Antibody changes against 8-oxo-dGTP diphosphatase

The target is 8-oxo-dGTP diphosphatase from an Acetobacteraceae bacterium, possibly one domain of it: MTSILLVSAALLINKNNQIIITQRPQGKPLAGLWEFPGGKVETGETPEEALQRELKEELNINALVKEMEPLSFASFTYPKFHLLMPLFVIRRWTGDLTPKENQALKAISLSELKNFDMPPADIPLIPLIESFLQNEIL

The starting antibody, VH and VL, with residues numbered sequentially along each chain: VH: EVQLVESGGGLVQPGGSLRLSCAASGFTLDDIMTHWVRQAPGKGLEWVSAILAYDDITYYADSVKGRFTISRDNSKNTLYLQMNSLRAEDTAVYYCARPQFPEGSNRLLIVVWGQGTLVTVSS VL: DIQMTQSPSSLSASVGDRVTITCQASQDIILSGNWYQQKPGKAPKLLIYDSRKLLTGVPSRFSGSGSGTDFTFTISSLQPEDIATYYCQQHNWTLFTFGQGTKVEIK

A model of the two together, with the target as the first chain:
């Protein structure tokens, strides 16, 4: 039986309609790949609670659960586990966006995402994000 | 000093199988993705396969998908390419390669190459 | 599913000439064009990454430009040691593709 790993991820959108992505640092698994910020859901947490905790730990921001809009999820089989990764849209947070884990950080337009090497699980989300943003009232 | 050394090339008949090896030194294969790239005699470079570090996710070019298998043995720090159902078109020098990335670079850049090992598929 | 087409497939030029090689991708690429040099019997060597950035130690006579589907590699003043085959390369997320190569020779 393949175990399911639940990971919560954020589509952080700033006031300039830019998306925040972070690069996994040297010495970490998948070093050099760019990803949506987030992390594992721990025992006793909802995916939203895990995302709130991870964003504070990784990026020094506080995003309230009520500010999280579910968009979609990635579902991907790795050799040792199956990844299930809900993606939440977040447009409002407090604190200064500051990488705290030696990761590189970029704010980019959606059209620039194709120029970044990303984990395989994240790639199918890109068309869904494109459709969401094209239909959004700004 | 980072080094990659390929071995296991040779002459094989169409429909046959061969396993290539790539011994890595100066780094741990489990730390970064690694690649196979081939070059037919007198022809250009063709990317063949990659394996991601740690999680062992694999990628294949369409030309080899279903016939070739990339794998890694971390205890020997060795990358493998198992080639099955070989065809004349698979005749090439096979390189293993690994990337580097400048801090903040968008892409993993293939920088370090081995010397290559020749595979000839002929009757 | 990206195809890369280089032009020309070969060229001859004199020492000191400006040499230009073009590469056209079948899909829009941004900041993803890389350029490799390969001398006979040797493994490829990365020269230019992300369309225009020189790898450390690469001579300044090499340059790259372009965006979208079209990008360009230039040798501002060809030197004898620049005899090689040059490849454009890109990858879009998980697919890696090389152009067919451009052989550069001295007249």

Every structure and every verdict on binding here comes from computation; nothing was measured in a laboratory.

What happens when VH D55W, in CDR-H2, is combined with VH S105T, in CDR-H3?

The variant is predicted to diminish binding by a large margin, so the starting design remains the template. There, D55 touches target Y78, and the backbone of S105 hydrogen-bonds to target Q23 and W34. With both changes the model settles on no dependable pose, so new contacts can't be read. Tryptophan's bulk at 55 may be hard to fit, but the pair doesn't show which change matters.

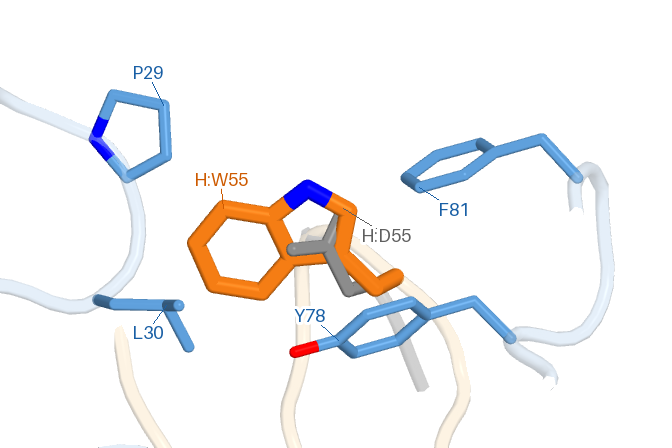
Close-up of VH D55W laid onto the template's pose, with the old side chain gray, the new one orange and target residues P29, L30, Y78 and F81 blue. These views use one predicted model apiece and draw its polar contacts as dashes; the text goes by what most predictions agree on, which may be fewer bonds.

What if four positions change at once: VH D56M (CDR-H2) + VH R107Y (CDR-H3) + VL H91W + VL W93E (both CDR-L3)?

This variant is computed to be highly unfavorable, and the template stands. In the template, R107 forms a salt bridge with target D117 and its side chain hydrogen-bonds to the backbone of target K114 and N115. H91 hydrogen-bonds to D117 as well, W93 lies against target K114, I123 and I126, and D56 only grazes target P79. No reliable pose replaces these contacts. Losing the positive charge opposite D117 is a plausible cost, though four changes share the result.

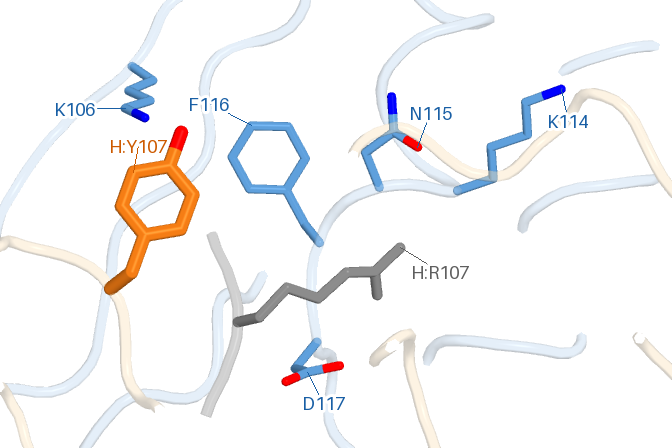
Close-up of VH R107Y laid onto the template's pose, near target K106, K114, N115, F116 and D117.

How does VH D31T (CDR-H1) + VH R107W (CDR-H3) + VL I30L (CDR-L1) + VL H91S (CDR-L3) compare?

It ranks far worse than the template in the computed comparison and isn't carried forward. The template's R107 and H91 both engage target D117, I30 rests on target K114 and N115, and D31 has only a marginal contact with target A31. The variant's placement is too uncertain to show what its new side chains do. Tryptophan, like tyrosine, can't supply arginine's charge, which may contribute to the drop.

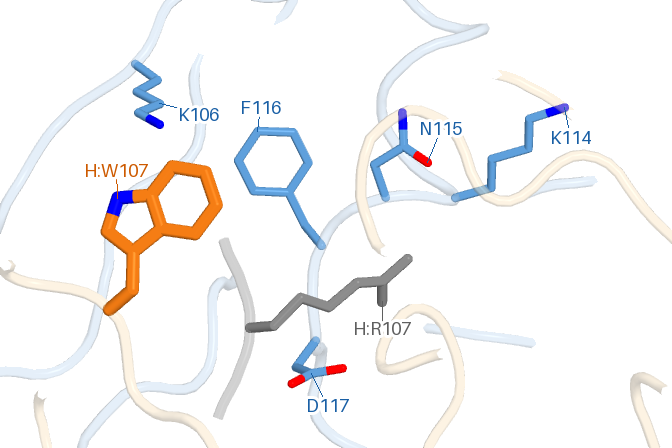
Close-up of VH R107W laid onto the template's pose, near target K106, K114, N115, F116 and D117.

Does the interface accept VH I57G, in CDR-H2, together with VH L108N, in CDR-H3?

The pair scores far below the template by prediction, and neither change is kept. I57 covers target F76, Y78 and P120, while L108 sits against target G32 and L33 and hydrogen-bonds to D117 through its backbone. No trustworthy pose emerges for the variant. Both changes take away nonpolar side-chain surface, a likely reason for the loss, although their separate effects are unknown.

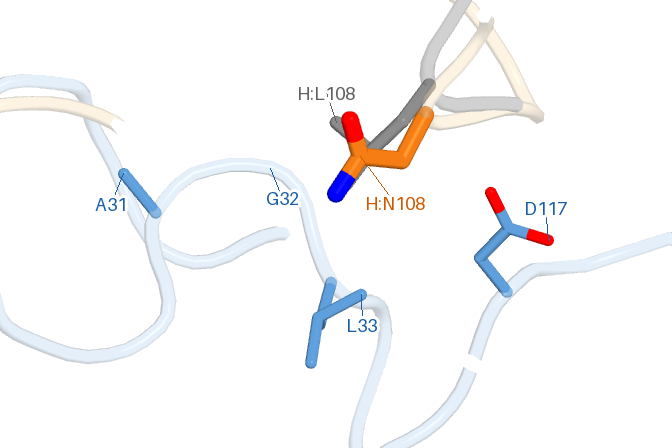
Close-up of VH L108N, with target A31, G32, L33 and D117.

What about VH I57M, in CDR-H2, with VH N106P, in CDR-H3?

This variant is predicted to boost binding, and it becomes the new template. M57 keeps isoleucine's contacts with target F76, Y78 and P120 and adds P79. P106 gives up asparagine's hydrogen bond to target K106, yet still touches target F116 and keeps the backbone pairing with D117. Elsewhere, VL W93 gains target M118, while VH G104 loses a backbone hydrogen bond to K106. Methionine's longer nonpolar side chain may help, but the two changes aren't separated.

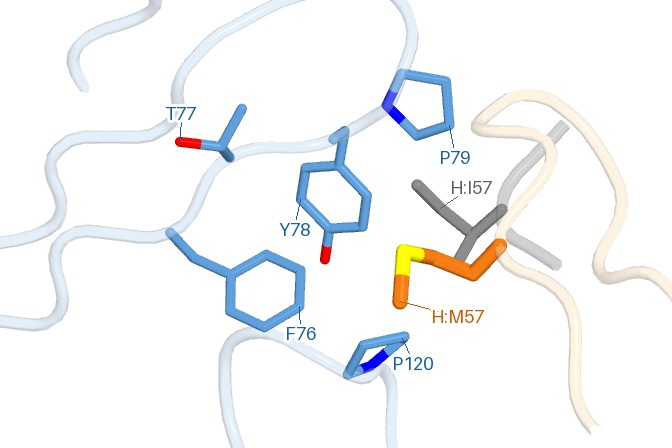
Close-up of VH I57M, with target F76, T77, Y78, P79 and P120.

Can VH P106K, in CDR-H3, work alongside VL L31I, in CDR-L1?

The combination is computed to be strongly unfavorable, so the template is unchanged. Its P106 touches target F116 and pairs backbone to backbone with D117; L31 is only at the edge of target N115. The variant yields no pose firm enough to interpret. Lysine replaces a compact, nonpolar ring with a long, charged chain, which may suit the F116 contact poorly, though L31I could also contribute.

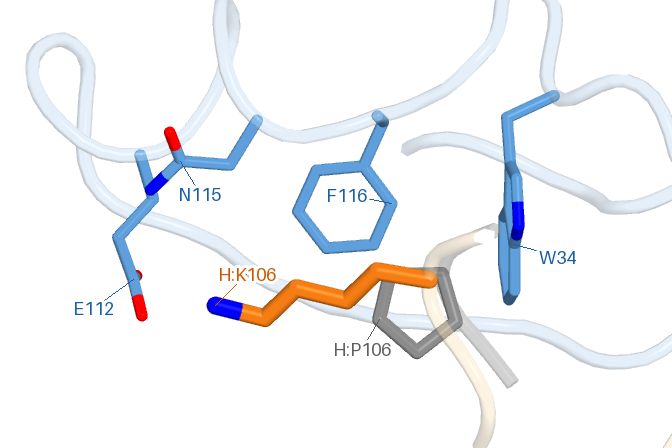
Close-up of VH P106K, with target W34, E112, N115 and F116.

What does VH P106V do on its own?

Binding is predicted to diminish greatly, and proline stays in the template. Here the result belongs to a single position. Valine is nonpolar too, so lost greasiness is a poor explanation; losing proline's rigid ring is a more likely one. The modelled pose isn't settled enough to say whether the F116 contact or the backbone pairing with target D117 survives.

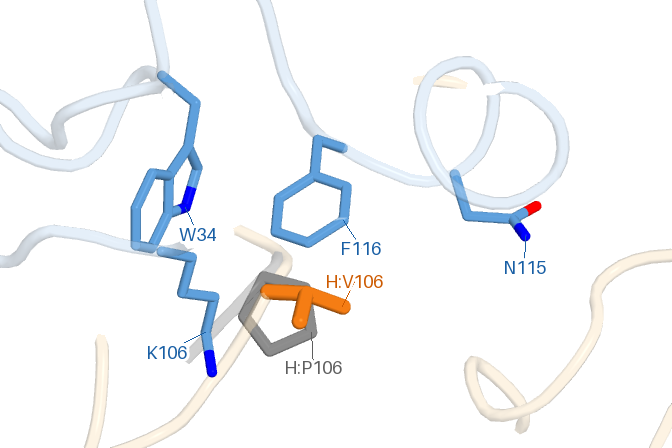
Close-up of VH P106V, with target W34, K106, N115 and F116.

And if much of the heavy-chain loop changes, with VH G104Y + P106I + R107E (all CDR-H3) + VL H91F (CDR-L3)?

The variant ranks far worse in the computed comparison, leaving the template in place. In the template, G104 hydrogen-bonds to target Q23 through its backbone, P106 meets target F116, R107 reaches the backbone of target K114 and N115, and H91 hydrogen-bonds to D117. None of these can be traced with confidence in the variant. Glutamate puts a negative charge near the negative D117, a probable source of repulsion, but the other three changes may matter too.

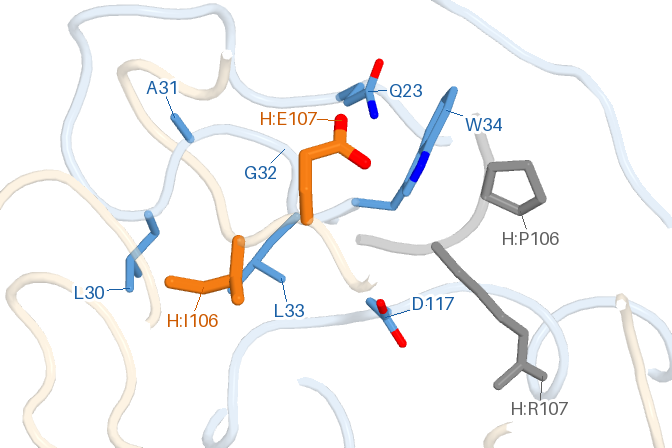
Close-up of VH P106I and R107E laid onto the template's pose, with target Q23, L30, A31, G32, L33, W34 and D117.

Would VH F101Y, in CDR-H3, be an improvement, since it adds only a hydroxyl group?

It scores far below the template by prediction, and F101 is retained. The contacts alone don't account for so large a drop. Y101 still touches target Q23, Q26, A31 and G32, and its side chain adds hydrogen bonds to the backbone of target R24 and Q26. The one recorded loss is R107's hydrogen bond to the backbone of target K114. The added polarity may carry a cost that the contacts don't reveal.

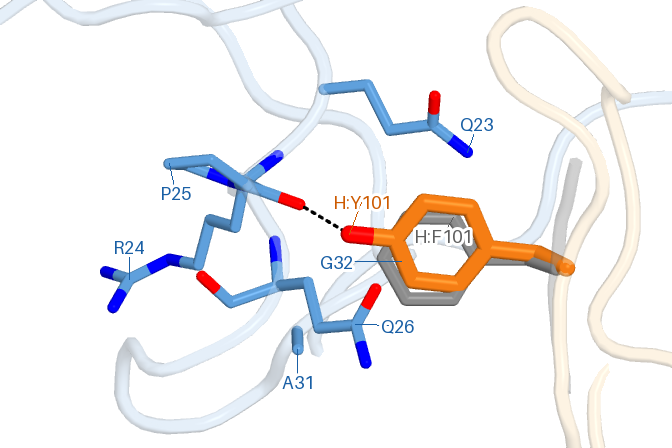
Close-up of VH F101Y, with target Q23, R24, P25, Q26, A31 and G32.

Could an aromatic side chain serve at the same loop position as proline, as in VH P106F?

This change is computed to be highly unfavorable, and the template keeps P106. Proline's contact with target F116 and its backbone pairing with D117 have no readable counterpart, because the variant's pose is unreliable. Phenylalanine could in principle meet F116 ring to ring, so the result again suggests that proline's small, rigid shape matters more than nonpolar character alone.

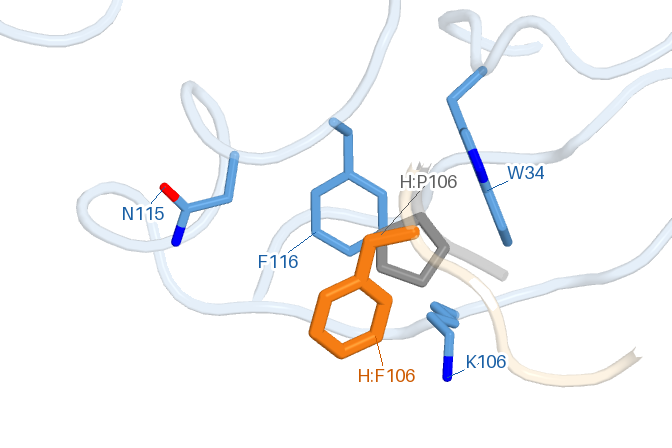
Close-up of VH P106F, with target W34, K106, N115 and F116.

What follows from VH D55L, in CDR-H2?

It is predicted to boost binding by a large margin, and the variant becomes the template. As the only change, it can be given the credit. D55 touched only target Y78; L55 keeps that contact and adds target L30 and F81. VH D31 also gains contact with target K28 and a backbone pairing with L30, while VH Y54 loses F81. A nonpolar leucine probably suits these greasy neighbors better than a charged aspartate.

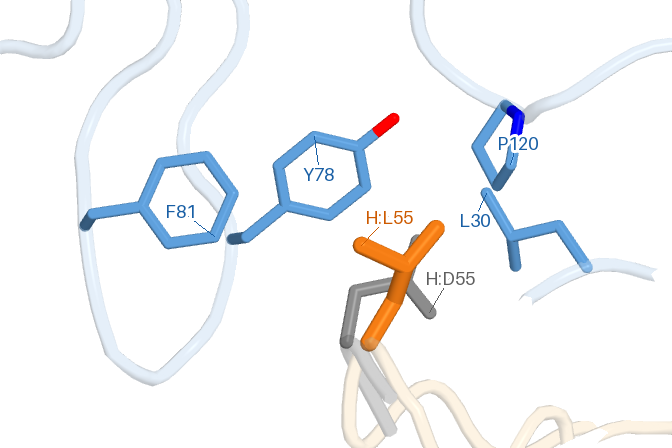
Close-up of VH D55L, with target L30, Y78, F81 and P120.

How does VH D31M, in CDR-H1, fare with VH Y54R, in CDR-H2?

The pair ranks far worse by computation, and neither change is carried forward. In the template, D31 lies against target K28 and P29 and pairs through its backbone with L30 and A31, while Y54 covers P29 and L30. The variant has no well-defined pose. D31M removes a negative charge near the positive K28, which may be unhelpful, but Y54R could be equally responsible.

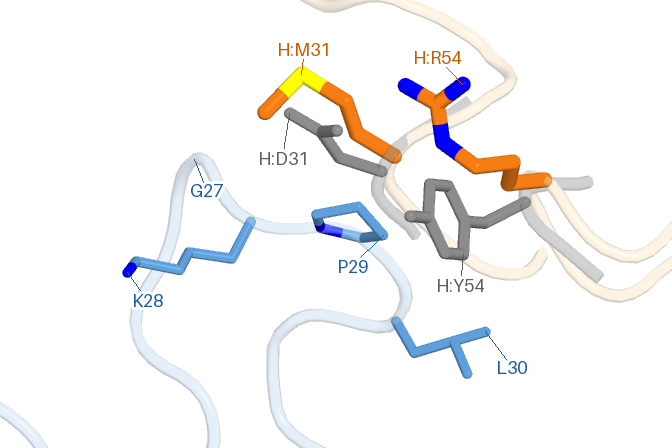
Close-up of VH D31M and Y54R, with target G27, K28, P29 and L30.

What is the effect of VH D56M, in CDR-H2, with VH L108I, in CDR-H3?

The variant is computed to be unfavorable, a plain step down, and the template remains. M56 keeps target P79 and gains K80, and I108 preserves leucine's contacts with target G32 and L33 and its backbone hydrogen bond to D117. The recorded losses lie elsewhere: D31 gives up K28 and a backbone pairing with A31, and L52 gives up L33. Removing D56's negative charge near K80 may also cost something, though the pair leaves this open.

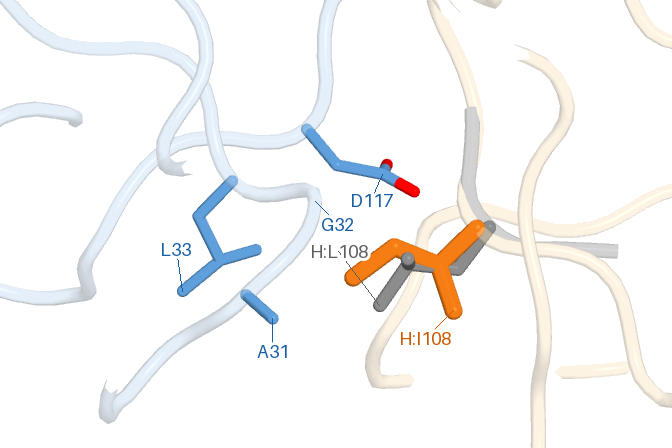
Close-up of VH L108I, with target A31, G32, L33 and D117.

What if VH I32Y (CDR-H1) + VH S105R (CDR-H3) + VL I30S (CDR-L1) + VL T94F (CDR-L3) are made together?

This variant scores above the template by prediction, and all four changes are carried forward. Y32 turns a slight touch on target A31 into fuller contact, and its side chain hydrogen-bonds to the backbone of G27. F94 reaches target P120 and I123, where T94 had no steady contact. R105 keeps the backbone hydrogen bonds to target Q23 and W34, while S30 trades contact with K114 for a marginal one with N115. VH E103 also gains target A104. The added aromatic surface may help, but no single change earns the credit.

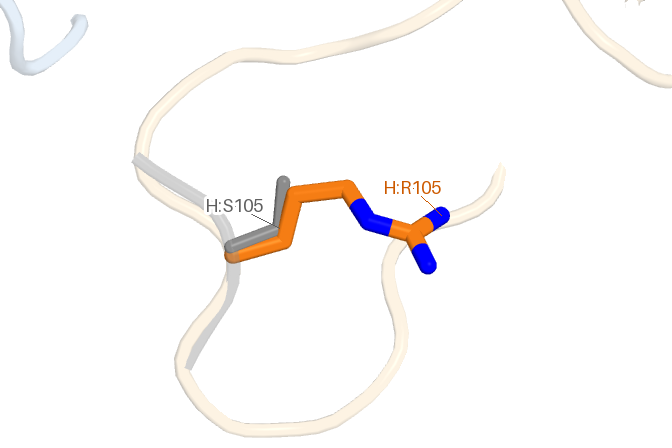
Close-up of VH S105R, with no target residue near enough to be drawn.

Do larger aromatic side chains suit the heavy chain in VH L52W + M57W (both CDR-H2) + R107Y (CDR-H3), with VL S30T (CDR-L1)?

Binding is predicted to diminish greatly, so the template is kept. There, L52 touches target L30, L33 and P120; M57 covers F76, Y78, P79 and P120; R107 holds its salt bridge with D117; and S30 only brushes N115. The variant can't be placed with confidence. Crowding by two tryptophans and the loss of arginine's charge are both possible, and the combination can't rank them.

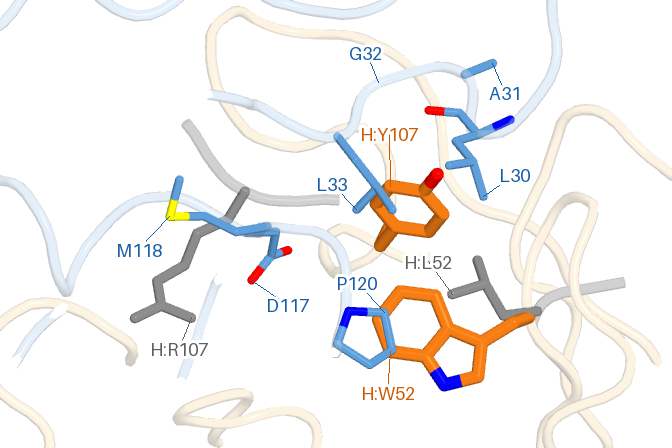
Close-up of VH R107Y and L52W laid onto the template's pose, with target L30, A31, G32, L33, D117, M118 and P120.

Finally, how does VH P106H, in CDR-H3, perform with VL W93F, in CDR-L3?

It ranks worse than the template in the computed comparison, and isn't adopted. H106 retains target F116 and the backbone pairing with D117, and even adds N115. F93, however, keeps only target I123, where W93 also covered K114, M118 and I126. VH R107 and VL H91 both lose packing against D117. Phenylalanine's smaller surface is a likely contributor, though P106H may share the blame.

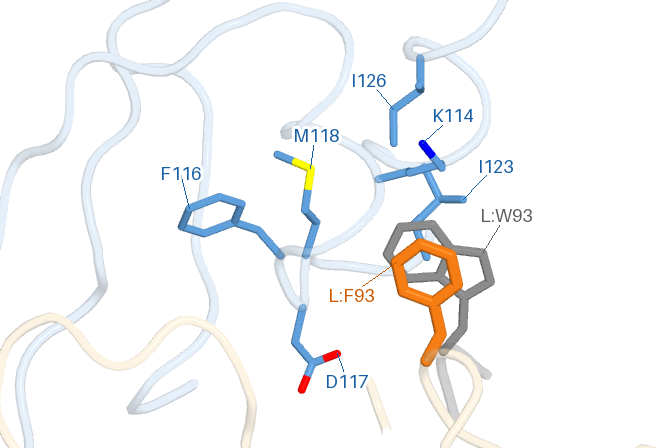
Close-up of VL W93F, with target K114, F116, D117, M118, I123 and I126.

The best design overall is therefore the template carrying VH I32Y + D55L + I57M + S105R + N106P and VL I30S + T94F, predicted to bind far better than the start: VH: EVQLVESGGGLVQPGGSLRLSCAASGFTLDDYMTHWVRQAPGKGLEWVSAILAYLDMTYYADSVKGRFTISRDNSKNTLYLQMNSLRAEDTAVYYCARPQFPEGRPRLLIVVWGQGTLVTVSS VL: DIQMTQSPSSLSASVGDRVTITCQASQDISLSGNWYQQKPGKAPKLLIYDSRKLLTGVPSRFSGSGSGTDFTFTISSLQPEDIATYYCQQHNWFLFTFGQGTKVEIK

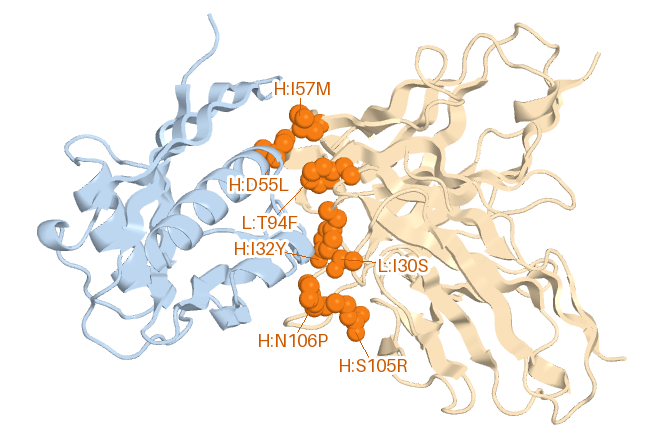
The whole final complex, with the target pale blue, the binder pale orange and the side chains that differ from the start shown as orange spheres.

What does this target want from a binder? The predictions favor nonpolar side chains in CDR-H2, where VH L52, L55 and M57 meet target L30, L33, F76, Y78, F81 and P120. The clearest evidence is D55L, tested alone. Tryptophan at 52, 55 or 57 appears only in poor combinations, so extra bulk there looks risky rather than excluded.

In CDR-H3, the predictions favor keeping F101, since tyrosine alone is costly, and P106, since valine and phenylalanine each fail alone and lysine, isoleucine and histidine appear only in losing combinations. R107 suits the negative target D117; every variant replacing it ranks far worse, but always with other changes. L108 supplies nonpolar contact with target G32 and L33, and its replacements are likewise untested alone.

On the light chain, a broad aromatic side chain at W93 and a hydrogen-bonding H91 look worth keeping, and F94 offers further nonpolar contact. Near the positive target K28 and K80, the negative VH D31 and D56 seem sensible to retain. The main things to avoid are a negative charge facing D117, lost nonpolar surface in CDR-H2, and substitutions at P106. Where changes were made together, these remain cautious readings of predictions.